User: The target is a PilZ domain-containing protein from unclassified Acidobacteriota.

Target sequence: MDDERRSDRRVGVNLSTRWRGVTGSHEGRIEDLSVNGCFVNTKGAADVGEIISLLIKRPSGQWLPLRGKVVSTQQLVGFSLSFSILDEKEQQSLRELVEIHA

Starting binder: MSEEEKEEIRRIIENNREALEKLSPIDIGLFEEAIEEGDIEEVERIAEEHVPADDFAGEMFLAELENFIEEVRERNQ

Predicted starting complex, target first:
């Protein structure tokens, strides 16, 4: 019954990403994904609360541009991002990406 | 392009002003004129030619714009 399993399903993925934070642009892998956020495995450093610009490479090869805020970090591994989703198109793109990997 | 589609491109531009900072005023004017005329091919051509793809802001803008243009083309075929 806990809210950790709300309607927003998280799926395991392995998608290429490029991202930009305060320290500059970095590369990484998206290792899990939902319509509300993702985990970024990366060598780049980011701090909780930092605003991130993110490009996720879809299986088609097309880039999906998103923005979000770092909500937690895992030392030497990466960070979790909560998306700032502003419109229905971005939400639909995320739903489709999640569904493909479900 | 419908007026709603033109307004969406204008919104994409507003959300990506950083990507356009390196364009000349002439290039910006031609870009905006192409949008107003609804000339989707010219919008795409100008963006691809003048927006720097080796800059992260440029990459973000081009990705968002191309994704939208592709949607418009699929809808109108």
């Amino acid at each position: 019954m806990d809210d950790e399993r709300r309607s927003d399903r998280r799926v395991g993925v392995n998608l290429s990403t490029r991202w930009r934070g305060v320290t500059g642009s970095h590369e990484g892998r998206i290792e899990d994904l939902s319509v509300n956020g993702c985990f970024v495995n990366t060598k780049g450093a980011a701090d909780v609360g930092e605003i991130i610009s993110l490009l996720i490479k879809r299986p088609s090869g097309q880039w999906l541009p998103l923005r979000g805020k770092v909500v937690s970090t895992q030392q030497l591994v990466g960070f979790s991002l909560s998306f700032s989703i502003l419109d229905e198109k971005e939400q639909q793109s995320l739903r489709e990406l999640v569904e493909i990997h479900a | 392009m419908s007026e709603e589609e033109k307004e969406e491109i204008r919104r994409i531009i507003e959300n990506n002003r950083e990507a356009l900072e390196k364009l000349s005023p002439i290039d910006i004017g031609l870009f905006e004129e192409a949008i107003e005329e609804g000339d989707i091919e010219e919008v795409e051509r100008i963006a691809e030619e003048h927006v720097p793809a080796d800059d992260f802001a440029g990459e973000m803008f081009l990705a968002e714009l191309e994704n939208f243009i592709e949607e418009v083309r699929e809808r109108n075929q």

Model: The structures here are computed models, so every effect on binding is a prediction, not a measurement.

User: What does Glu18Arg, in the binder's first helix, do?

Model: Predicted binding is reduced. Glu18 forms a salt bridge with target Arg20, and the new design has no reliable pose. Arginine probably repels that positively charged partner.

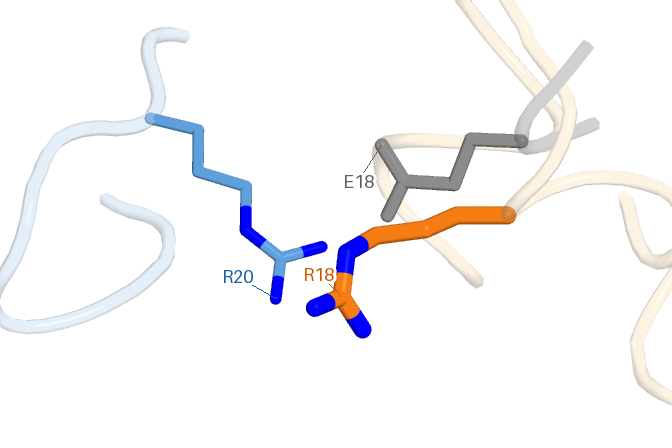
Glu18Arg near target Arg20, with the old side chain gray, the new one orange and target residues blue. The close-ups each come from a single predicted structure, whose polar contacts are dashed; some don't hold up in repeat predictions, and the text doesn't count them.

User: And Asn15Trp, Asn16Asp and Glu71Asp together?

Model: This design is inferior by the score and cannot be placed with confidence. Both asparagines only graze target Arg67, while Glu71, in helix 4, pairs with target Lys89. Aspartate may be too short, but any of the three could be responsible.

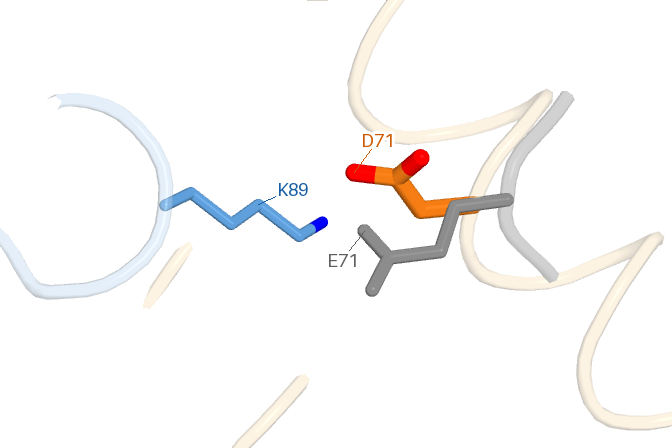
Glu71Asp near target Lys89.

User: What about Glu18Asp?

Model: It reduces predicted binding. The bridge to target Arg20 survives and binder Glu64 now touches target Pro65, but binder Glu71 loses target Lys89. The shorter side chain may shift the whole binder.

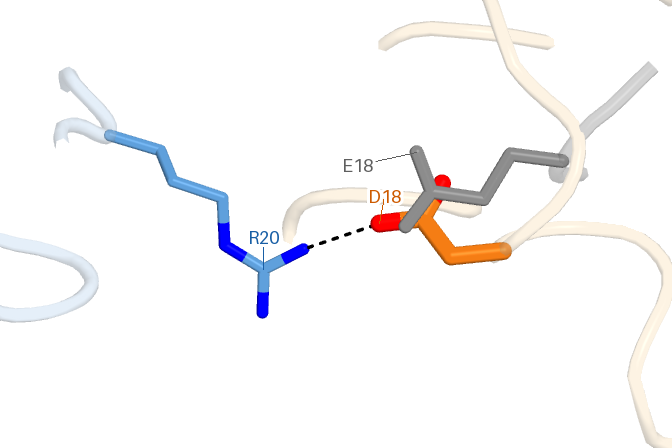
Glu18Asp near target Arg20.

User: How does Met60Ile, in helix 4, fare?

Model: Predicted binding is sharply reduced. Met60 lies against target Ser53, Leu55, Pro65 and Arg67, whereas isoleucine yields no dependable pose. This surface may need a long, flexible side chain that a branched one cannot mimic.

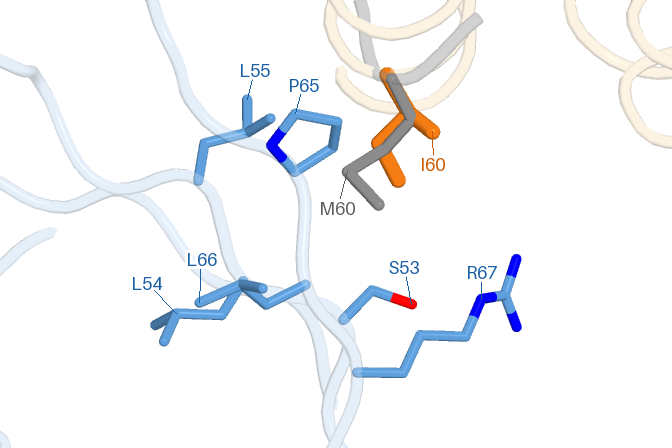
Met60Ile by target Ser53, Leu55, Pro65 and Arg67.

User: Suppose we combine Phe56Thr, Ala63Lys and Glu70Lys?

Model: The result is far inferior by the score, with an uncertain pose. On the target, Phe56 covers Arg18, Trp19, Arg20, Ser53 and Leu55, Ala63 meets Pro65, and Glu70 hydrogen-bonds to Gln62. Losing the broad aromatic ring is a plausible cause, though untested alone.

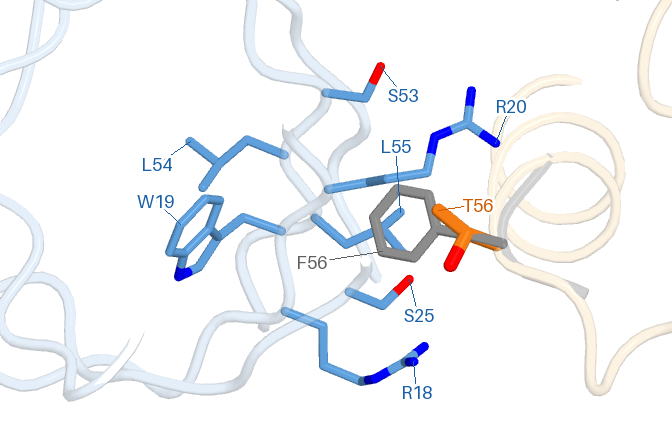
Phe56Thr near target Arg18, Trp19, Arg20 and Leu55, overlaid on the earlier pose.

User: What happens with Asn67Leu, further along helix 4?

Model: Predicted binding is improved, making this the best design so far. Asparagine hydrogen-bonds to target Gln62 and the Trp63 backbone; leucine instead nestles against target Leu64, Pro65, Lys89 and Glu90. Burying nonpolar surface seems to outweigh those bonds. Binder Glu70 takes over the Lys89 bridge from Glu71, and binder Glu64 gains contacts with target Pro65 and Arg67.

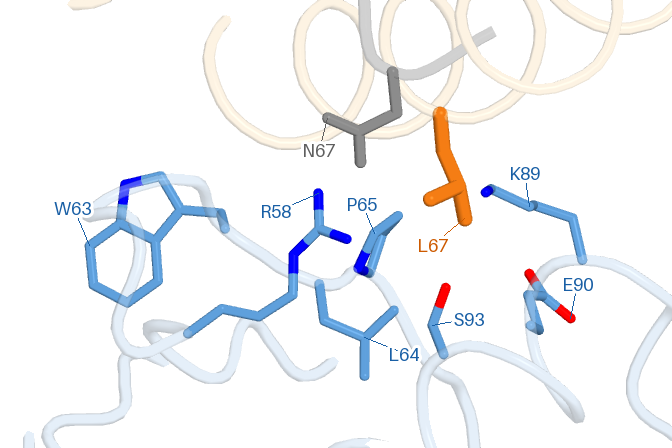
Asn67Leu among target Leu64, Pro65, Lys89 and Glu90.

User: On that design, what do Pro52Glu, Met60His and Leu67Asn do?

Model: They greatly reduce predicted binding and leave no credible pose. Pro52, in a loop, has no lasting target contact, but the other replacements make two nonpolar contact residues polar, which probably matters more.

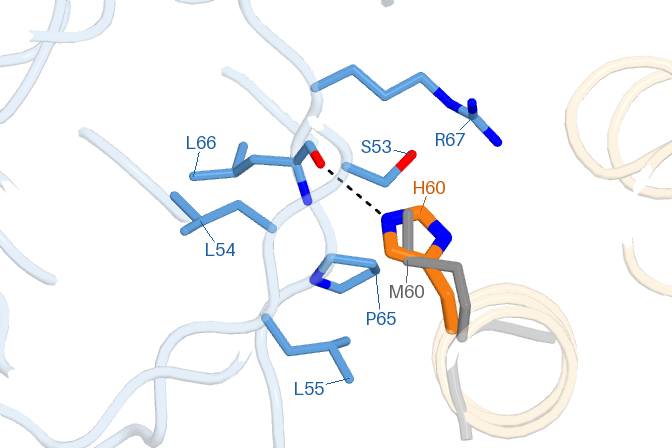
Met60His by target Ser53, Leu55, Pro65 and Arg67.

User: And Glu64Asp alone?

Model: By the score it is far inferior, and its placement is unreliable. Glu64 rests on target Pro65 and pairs with target Arg67. Aspartate keeps the charge, so the missing length is the likelier problem.

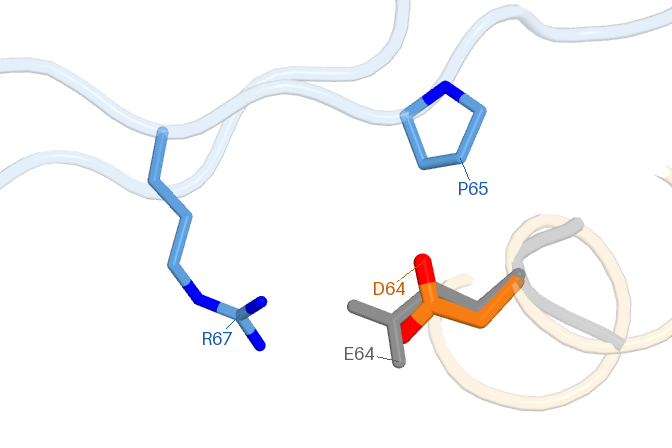
Glu64Asp near target Pro65 and Arg67, overlaid on the earlier pose.

User: How about Ala63Asn, Glu70Asp and Glu71Asp?

Model: Predicted binding is much reduced, with no settled pose. Ala63 sits against target Pro65, Glu70 bridges to target Arg58 and Lys89, and Glu71 leans on that lysine. Crowding at the proline or shorter acids could each explain it.

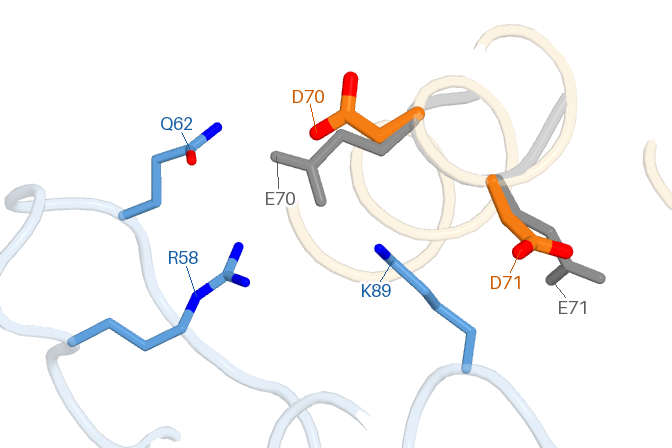
Glu70Asp and Glu71Asp near target Arg58 and Lys89, overlaid on the earlier pose.

User: What comes of Glu18Lys, Leu67Glu and Glu71Ile?

Model: A far inferior design by the score. Lys18 forfeits the bridge to target Arg20, while Ile71 still touches target Lys89. Glu67 keeps target Pro65 and bonds with Arg58 and Ser93, but gives up Leu64, Lys89 and Glu90. Binder Glu70 and Glu74 also lose their Lys89 bridges. The new polar contacts apparently cannot offset these losses.

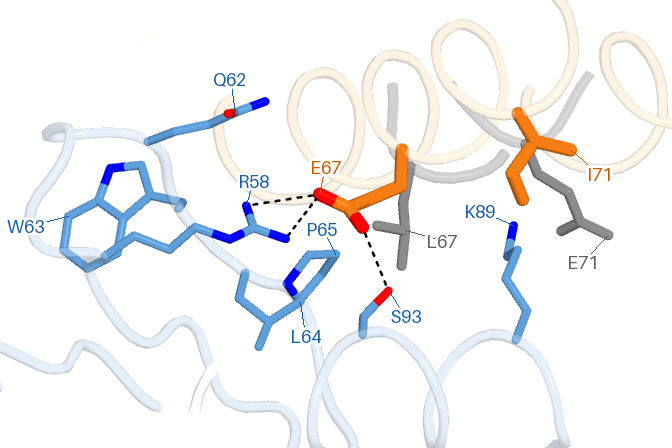
Leu67Glu and Glu71Ile near target Arg58, Pro65, Lys89 and Ser93.

User: And Asp27Val, Glu59Leu and Glu66Gln?

Model: Together they improve predicted binding and become the best design so far. Position 27, in helix 2, stays off the interface, and Gln66 just brushes target Gln62. Leu59 gives up glutamate's salt bridge to target Arg18 and hydrogen bond to Trp63, but still lies against target Leu55 and Trp63. Binder Glu18 also loses its bridge. Leucine may suit those hydrophobic neighbors, though no replacement is isolated.

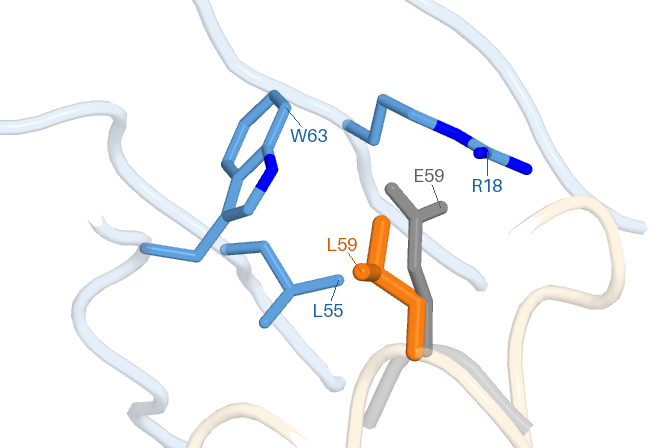
Glu59Leu by target Arg18, Leu55 and Trp63.

User: From there, what does Leu67Ala do?

Model: Predicted binding is strongly reduced. Of leucine's four target partners, alanine only skims Lys89, and binder Glu71 loses that lysine too. Binder Asp54 gains a backbone hydrogen bond to target Arg18, but the site appears to need nonpolar bulk.

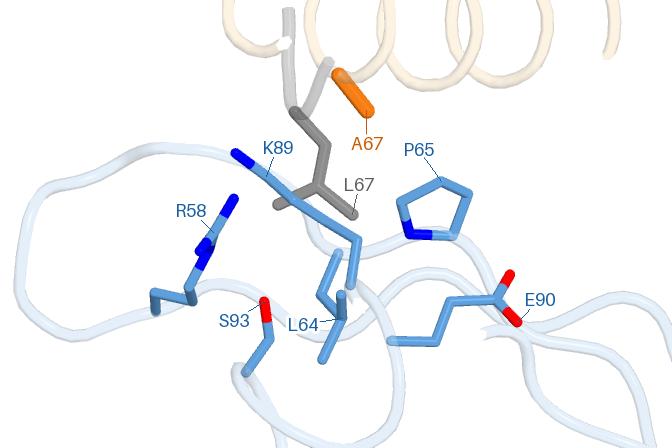
Ala67 in place of Leu67, near target Leu64, Pro65, Lys89 and Glu90.

User: What about Ala47Lys, in helix 3?

Model: It is far inferior by the score. Neither residue has a persistent target contact, yet the binder adopts a different pose. The contacts do not explain why.

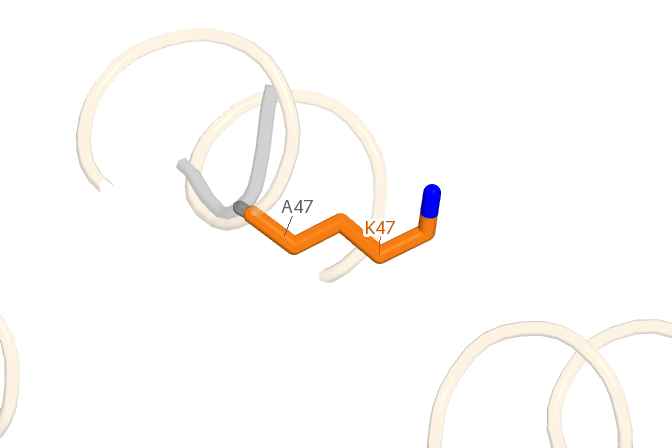
Ala47Lys, with the old binder overlaid on the new pose and no target residue nearby.

User: How do Glu8Arg, Leu59Tyr and Glu70Gln fare?

Model: Predicted binding is heavily reduced and the pose is doubtful. Arg8 removes a like-charge pairing with target Asp87, but Gln70 cannot keep the salt bridge to target Arg58, and tyrosine may be too large beside target Leu55 and Trp63. Their effects cannot be separated.

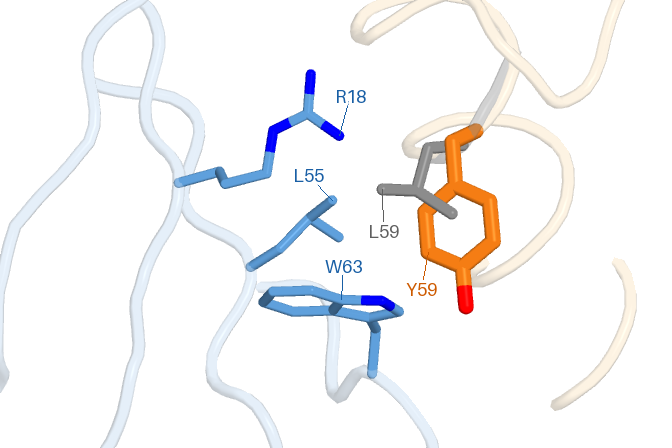
Leu59Tyr by target Arg18, Leu55 and Trp63.

User: And Ala57Asn, Leu59Glu and Met60Asp?

Model: The score rates this far inferior, and no trustworthy pose emerges. Ala57 scarcely meets target Arg20, and earlier designs tolerate Glu59. That suggests Asp60, which would bring charge against target Leu55 and Pro65, though it is not tested separately.

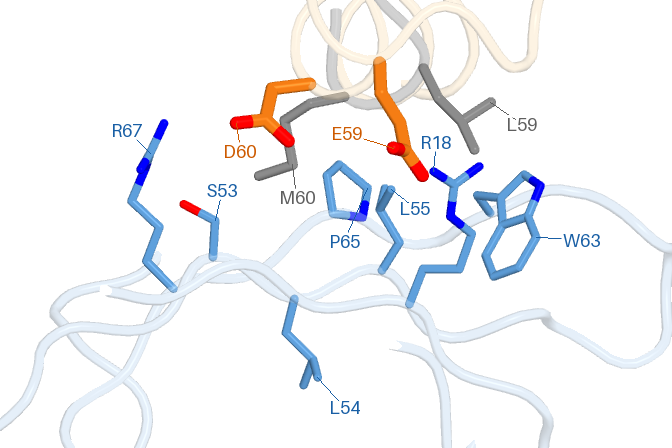
Met60Asp and Leu59Glu near target Leu55, Trp63 and Pro65, overlaid on the earlier pose.

User: What does Glu64Arg do?

Model: Predicted binding is improved, giving a new best design so far. Both side chains rest on target Pro65, while binder Glu18 regains its bridge to target Arg20 and binder Glu70 settles against target Lys89. Given the aspartate result, length seems to matter more here than negative charge, though the local contact does not explain the gain.

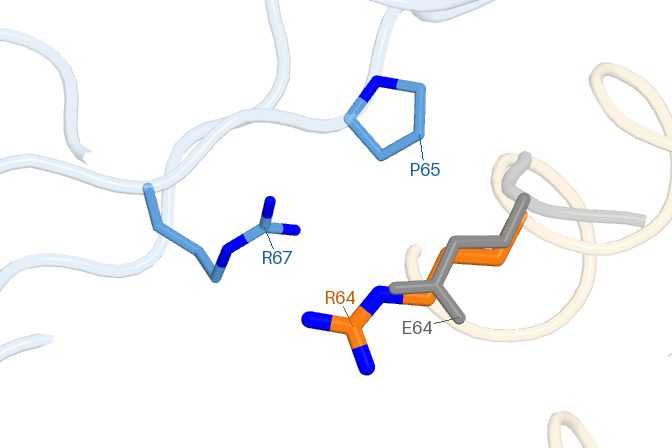
Glu64Arg near target Pro65 and Arg67.

User: Which design is best overall, and what does this target want?

Model: The Glu64Arg design, which also carries Asp27Val, Glu59Leu, Glu66Gln and Asn67Leu. It is far superior to the start by the score, with a confidently modeled interface.

Final binder: MSEEEKEEIRRIIENNREALEKLSPIVIGLFEEAIEEGDIEEVERIAEEHVPADDFAGLMFLARLQLFIEEVRERNQ

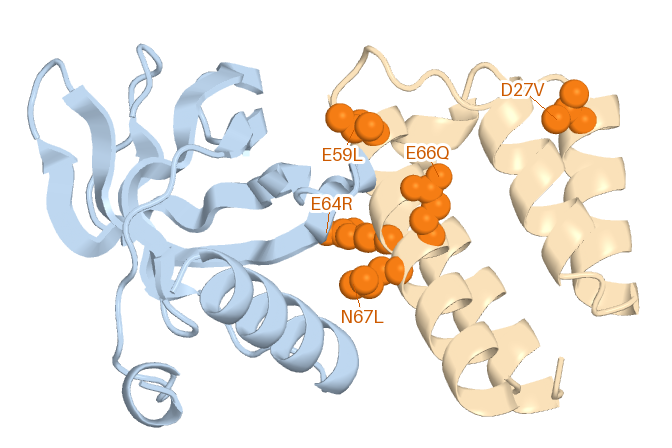
The final complex, with the target pale blue, the binder pale orange and replaced side chains as orange spheres.

The predictions favor a largely nonpolar face on binder helix 4. Phe56, Leu59 and Met60 cover the target strands around Arg18, Leu55 and Trp63. A small Ala63 and a long side chain at 64 meet target Pro65, and Leu67 fills the site between target Leu64, Pro65, Lys89 and Glu90. At the edges, they favor glutamates: binder Glu18 for target Arg20, and Glu70, Glu71 and Glu74 around target Lys89, with Glu70 also reaching Arg58.

They disfavor isoleucine at binder position 60, alanine or asparagine at 67, aspartate at 18 or 64, arginine at 18 and lysine at 47. Polar residues at 56, 60 and 63, and shorter acids at 70 and 71, also look unfavorable, though that evidence comes only from combined replacements.